# Shaping a nanobody against an HPt domain protein

The target was an HPt (histidine phosphotransfer) domain-containing protein from Cyclobacteriaceae. Its binding site was mostly helical, a hydrophobic patch bordered by charged side chains.

Target sequence: MFKYLDREKIFHFFEEEEMVSEMLGLILATNIRELKNLKSIYDSGDYERLRKTCHKSKPTMLYLGSTYLRDELEQVERNIPEKFEDLYPPFLDKIAELEAEIGDFLREISNE

Starting nanobody (VHH): DVQLVESGGGLVQPGGSLRLSCAASGRTFSDSAMGWFRQAPGKAREFVVAINWGGSTKDAVSLEGRFTISRDNAKNTVYLQINSLRPEDTAVYYCASTLFSVGVRGFSPELFAYWGQGTLVTVSS

Modelled complex:
Amino acid sequence: MFKYLDREKIFHFFEEEEMVSEMLGLILATNIRELKNLKSIYDSGDYERLRKTCHKSKPTMLYLGSTYLRDELEQVERNIPEKFEDLYPPFLDKIAELEAEIGDFLREISNE
Amino acid sequence: DVQLVESGGGLVQPGGSLRLSCAASGRTFSDSAMGWFRQAPGKAREFVVAINWGGSTKDAVSLEGRFTISRDNAKNTVYLQINSLRPEDTAVYYCASTLFSVGVRGFSPELFAYWGQGTLVTVSS
């Protein structure tokens, strides 16, 4: 049982098992990598880029079935720059958990 | 990243027609679903019509088929043809794109990653 992922939602949005595997790989290589790098963008002072990076990843949380993570990311986004340093570290921990779940799910569908 | 730029809005008379364009740049347009949304003054943004990368379309039933989406992959452009314009069609029209190749169903604004700035259509006599 996954804490964040929802198998039915993932197949609803990506439809076929082959597509699901490809898209989850893309999500790891793009959205997850970018979300793990938000602190770097914050430290550069480019808050508009930071907001856009958060914003574009919110639909991906919904494709994965996690309204919870979508809402958490929205809270991070809405509080740039003033509360980013307070909100981001616990969000990053949850992203690491999500990353592990995506990896587990990919292993499940490749073993079937 | 994808950038979307709408054009073709303006003032038109009731019963007229208008064609809106949305030029996409960045990541390949053909891999994404594209859609049109609109927002009338004081109202929520609502779904109008969408097209996936394979060419399947879905439109809002309440619009009675007056709104047609098409895409030109060679130009990275989607079009919205609006026919039989009515005063209630007055709105800012937004082009939107998903980040990934997803099926054309269950379209709400929160499922779209990229948005244009909007183009105003005013229908008035």

Residues are numbered sequentially along each chain, not by an antibody scheme. All structures and binding effects here came from computation rather than experiment.

The starting nanobody engaged mainly through its CDR3 loop, with F100, V102 and L111 against the hydrophobic patch. It served as the current lead, the best design so far, until another outperformed it. Each design was made from the current lead, and all substitutions were in the binder.

## 1. S101G and F112W

Together, S101G and F112W in CDR3 were predicted to be damaging. S101 had only grazed the target's F14 and M23, and F112 its P59. The new design had no reliable bound model. Glycine may have loosened the loop, or tryptophan crowded it, but the effects could not be separated.

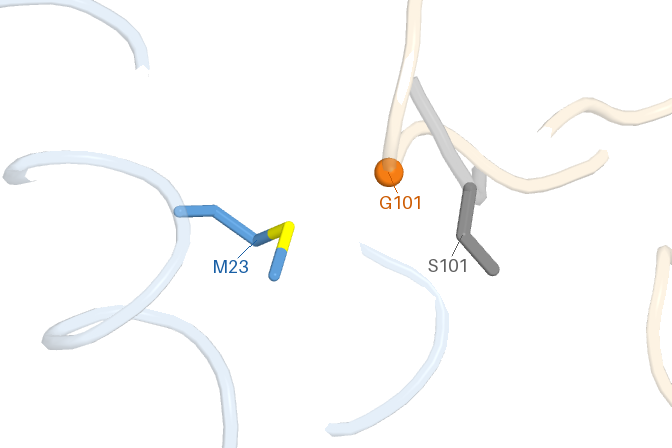
S101G beside target M23, with the old side chain gray, the new one orange and target residues blue. Each close-up shows one of several predicted models, with close polar atoms joined by dashes; the discussion ignores those that don't recur across predictions.

## 2. F100K and R105L

The CDR3 pair F100K and R105L underperformed badly in silico. F100 had rested against the target's M23, L26, I27, T60 and Y63, while R105 lay against target H12 and formed a salt bridge with E15. No dependable complex emerged afterward. Lysine brought charge to a greasy surface and leucine removed it from beside an acid, so either could have contributed.

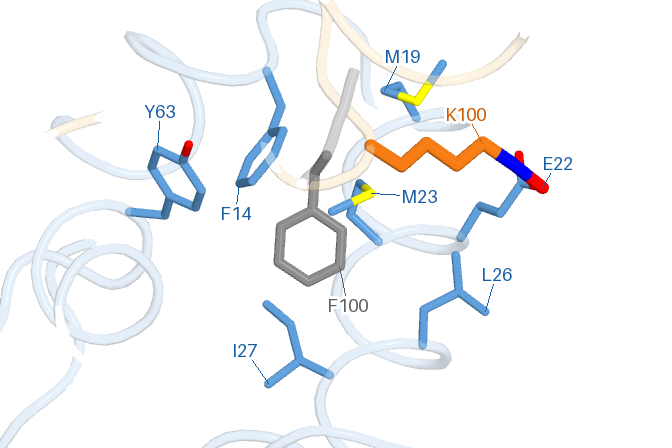
F100K with target residues including M23, L26, I27 and Y63.

## 3. F100N

On its own, F100N in CDR3 was predicted to be severely damaging, and again the binder could not be placed with confidence. Asparagine is small and polar, a poor replacement for a ring lying against the target's M23, L26 and I27. Like the lysine result, this suggested that the position needed hydrophobic bulk.

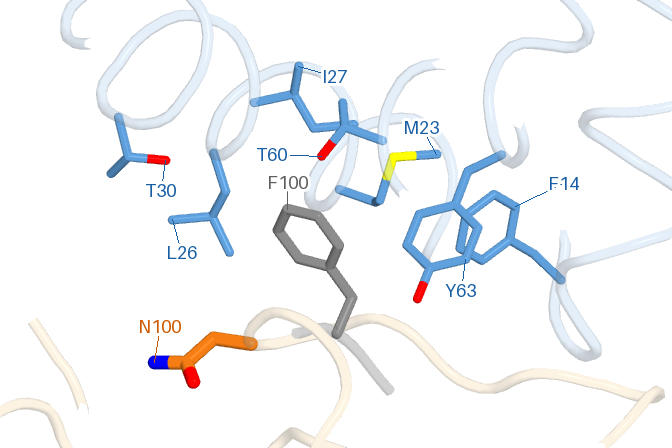
F100N with target residues including M23, L26, I27 and T60.

## 4. V102P

V102P in CDR3 outperformed the starting design by a wide margin in silico and became the current lead. Proline kept valine's contacts with the target's F14 and Y63, and binder G106 gained a backbone hydrogen bond to Y63. Proline restricts the backbone while offering a nonpolar ring, so it may have held the loop in a shape suited to these aromatics.

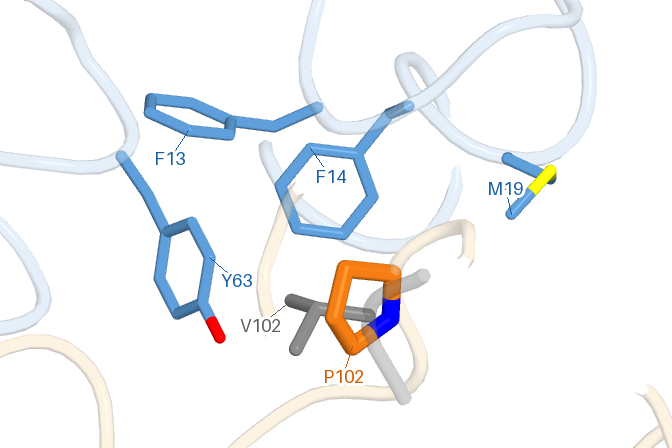
V102P near target F13, F14, M19 and Y63.

## 5. S56R and F107E

Combining S56R in CDR2 with F107E in CDR3 was predicted to be highly damaging. Neither original residue had a stable target contact. The arginine only brushed target E15, and the glutamate made no lasting contact. Binder P102 picked up target F13, but the G106 hydrogen bond to target Y63 disappeared, as did Y114's contact with target K56. The cost may therefore have been indirect.

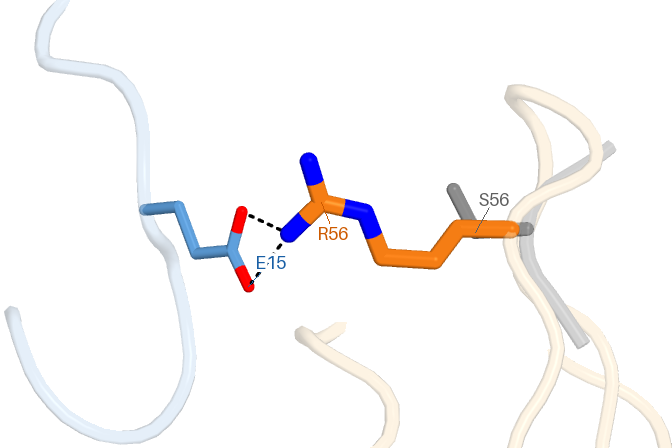
S56R beside target E15.

## 6. G54R and S56R

With G54R and S56R, both in CDR2, the design underperformed in silico. Positions that had lacked persistent contacts now formed salt bridges, R54 to target E16 and R56 to target E15, while binder Y114 left target K56. Exposed salt bridges compete with water, which may explain why complementary charges were not enough.

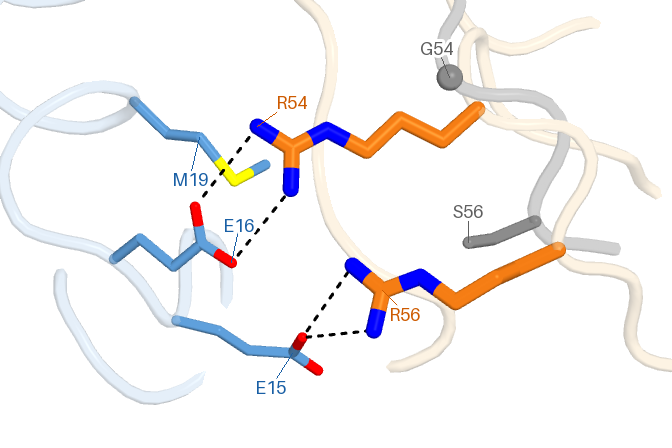
G54R and S56R near target E15, E16 and M19.

## 7. S101A and R105G

A large loss was predicted for S101A with R105G in CDR3. S101 had lightly touched the target's F14 and M19, and R105 had lain against H12 and paired with E15. The variant gave no trustworthy bound structure. Losing the serine hydroxyl, losing the arginine contacts and adding glycine's flexibility were all possible causes.

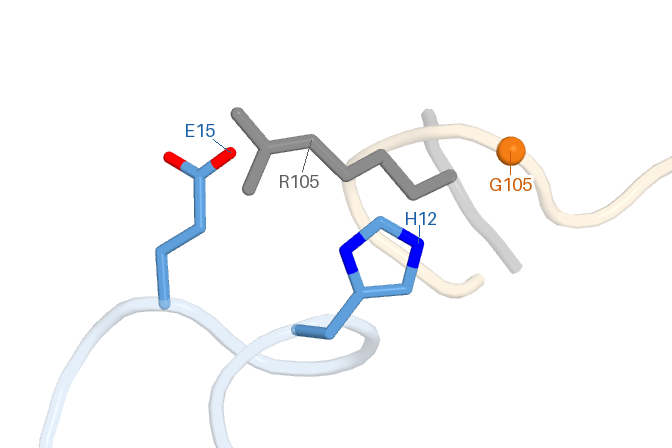
R105G near target H12 and E15.

## 8. G54R

Alone, G54R in CDR2 underperformed the current lead in silico. Arginine again reached target E16, where glycine had made no stable contact. However, binder F100 lost target Y63, and R105 lost its salt bridge to target E15. The new ion pair seemed to come at the expense of CDR3's fit.

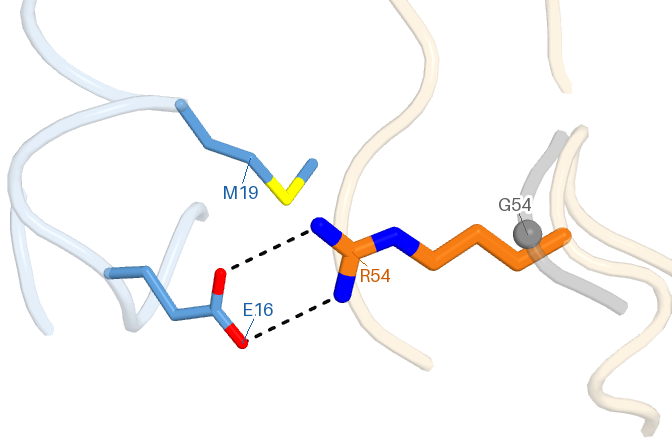
G54R near target E16 and M19.

## 9. G106V and F112Y

G106V and F112Y in CDR3 were together predicted to be advantageous, and this design became the current lead, retaining V102P. Valine gave up glycine's backbone hydrogen bond to target Y63, and tyrosine skimmed target P59 as phenylalanine had. Binder F100 gained the target's N31 but lost F14, M23 and Y63, while S101 settled against M23. These mixed changes did not explain the improvement or single out either substitution.

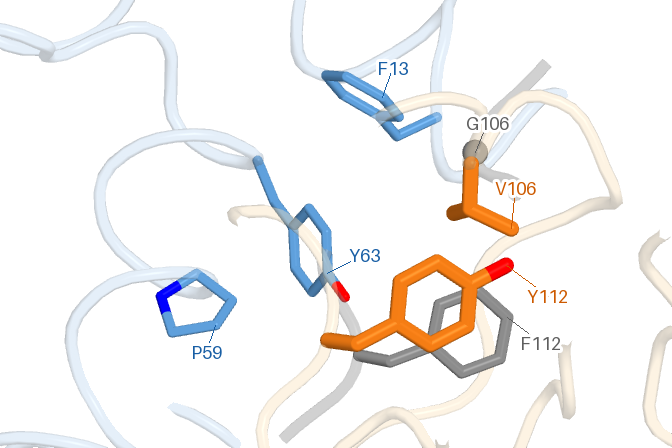
G106V and F112Y with target F13, P59 and Y63.

## 10. F100L and G103N

In silico, F100L with G103N in CDR3 fell far short of the current lead. Leucine kept the target's L26 and I27 but exchanged N31 and T60 for M23 and Y63. Asparagine preserved glycine's backbone hydrogen bond with target F13, packed against that residue, and added hydrogen bonds to E15 and the H12 and F13 backbone. Binder S101 lost target M23. Leucine may have filled the patch less well than phenylalanine, though it was not tested alone.

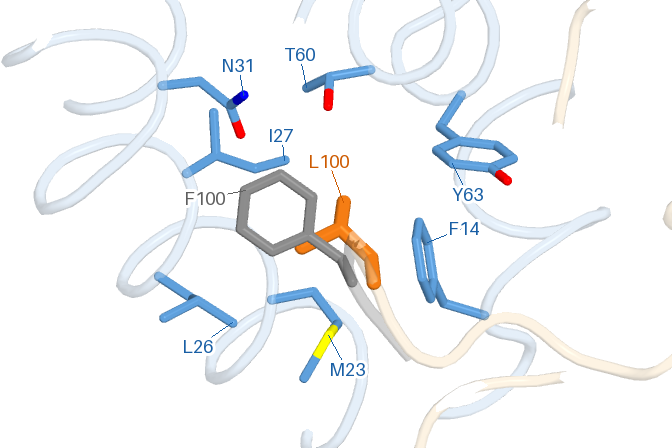
F100L with target residues including M23, L26, I27 and Y63.

## 11. G54R and L99E

Pairing G54R in CDR2 with L99E in CDR3 was predicted to be advantageous, and both were carried forward in the current lead. L99 had only skirted the target's N31, K56 and T60, whereas glutamate formed a salt bridge with K56. R54 supplied the bridge to target E16 that glycine could not, and binder F100 regained target F14 and M23.

Glutamate suited the neighboring lysine, and G54R's earlier showing made L99E the tempting explanation. But the lead had changed since then, so the credit stayed with the pair.

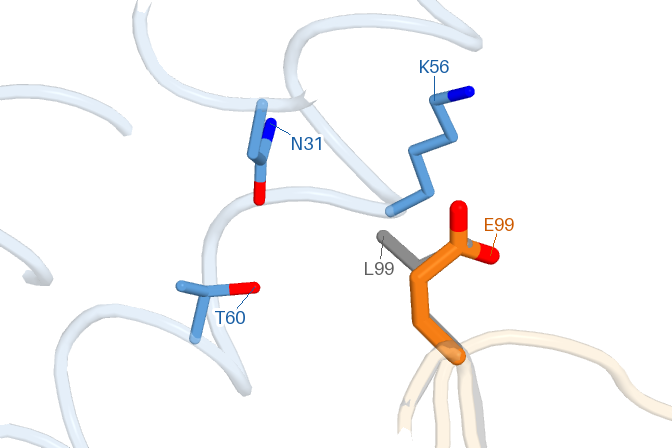
L99E near target N31, K56 and T60.

## 12. G103N

By itself, G103N in CDR3 was predicted to be damaging. Asparagine kept the backbone hydrogen bond with target F13, again added bonds to E15 and the H12 and F13 backbone, and packed against F13 and E15. Meanwhile, binder F100 lost target F14 and M23, and P102 lost target F13. A side chain here apparently displaced hydrophobic packing worth more than the added polar contacts.

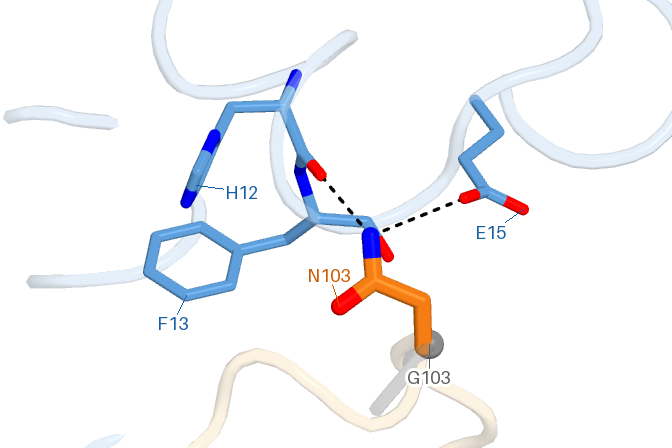
G103N near target H12, F13 and E15.

## 13. R105N

R105N in CDR3 was predicted to be tolerated, performing about as well as the current lead without replacing it. Both side chains lay against target H12 and hydrogen-bonded to its backbone. Arginine no longer had a salt bridge to target E15 in this lead, so a neutral polar residue could apparently do the same job.

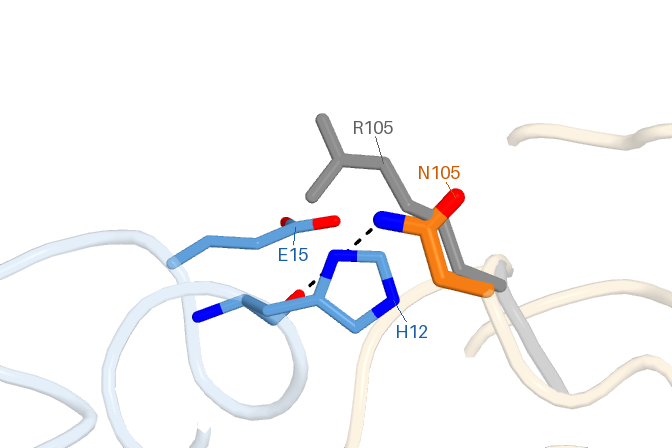
R105N near target H12 and E15.

## 14. S101I

The CDR3 substitution S101I underperformed sharply in silico. Serine had packed against target M23, but isoleucine only glanced off target F14, and binder F100 lost its own F14 contact. Despite the hydrophobic surroundings, the branched side chain seemed to fit poorly. Glycine and alanine had also appeared in weaker designs, hinting that serine offered more than small size, although both had come with other substitutions.

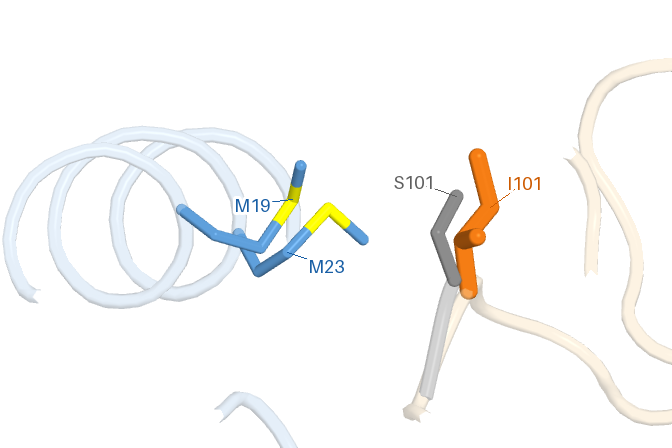
S101I near target M19 and M23.

## 15. A33T and F107E

A33T in CDR1 and F107E in CDR3 were predicted to be tolerated, with little net change, and were not kept. Neither position held a stable target contact before or after. Binder V106 gained target F13, while F100 lost target F14 and M23. F107E was thus not always costly, which cast some suspicion on S56R in design 5, though that design came from a different lead.

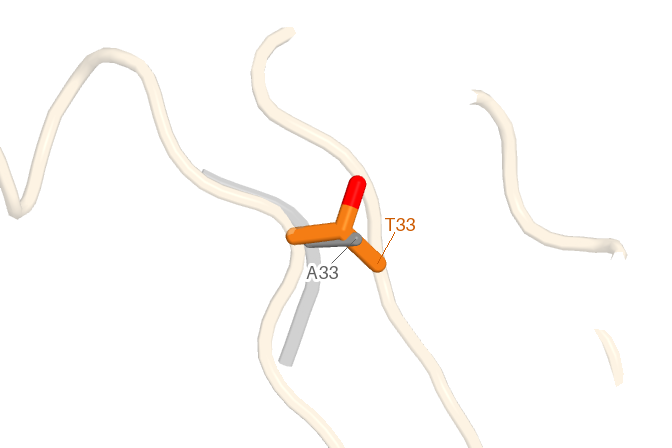
A33T, with no target residue close enough to be drawn.

## 16. T98V

T98V in CDR3 was predicted to be strongly damaging. Threonine had only just reached target Y63, and valine packed against it, but binder F100 and S101 both lost target M23. The two side chains are similar in shape, so the missing hydroxyl may have helped position the loop.

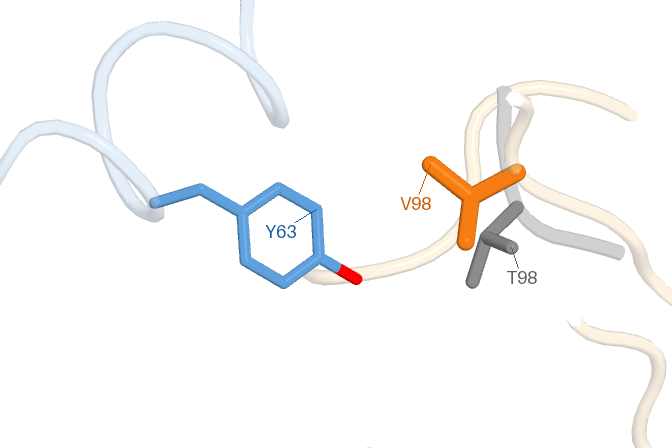
T98V beside target Y63.

## What the target wants from a binder

The best overall was design 11, carrying G54R, L99E, V102P, G106V and F112Y. It had a confidently modeled interface and far outperformed the starting nanobody in silico.

Final sequence: DVQLVESGGGLVQPGGSLRLSCAASGRTFSDSAMGWFRQAPGKAREFVVAINWRGSTKDAVSLEGRFTISRDNAKNTVYLQINSLRPEDTAVYYCASTEFSPGVRVFSPELYAYWGQGTLVTVSS

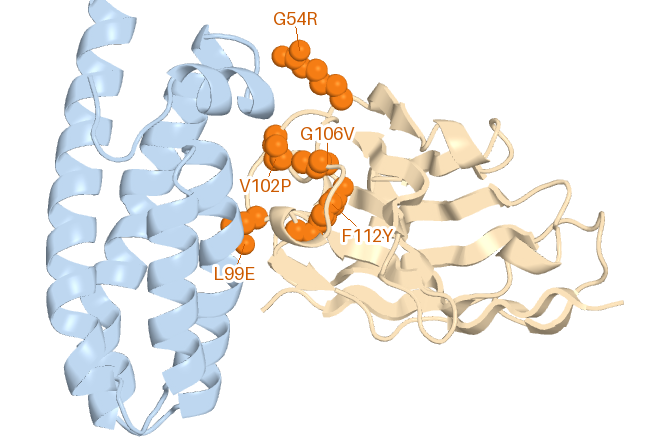
The whole final complex, with the target pale blue, the binder pale orange and side chains that differ from the start as orange spheres.

The predictions favored a hydrophobic center supplied by CDR3. Phenylalanine at binder position 100 covered the target's F14, M23, L26, I27, N31 and T60. Proline at 102, the only substitution to help on its own, met target F13, F14 and Y63. Leucine at 111, never varied, lay against target F13, L62 and Y63.

Around that center, the models preferred threonine at 98, serine at 101 and glycine at 103, while either arginine or asparagine at 105 could hydrogen-bond to the target's H12 backbone. At the rim, binder E99 and R54 were favored as a pair, facing target K56 and E16.

The predictions argued against polar or charged residues at 100, branched bulk at 101, asparagine at 103, valine at 98 and, less certainly, arginine at binder position 56. Extra salt bridges or hydrogen bonds did not reliably help, particularly when they came with lost packing on the target's hydrophobic patch.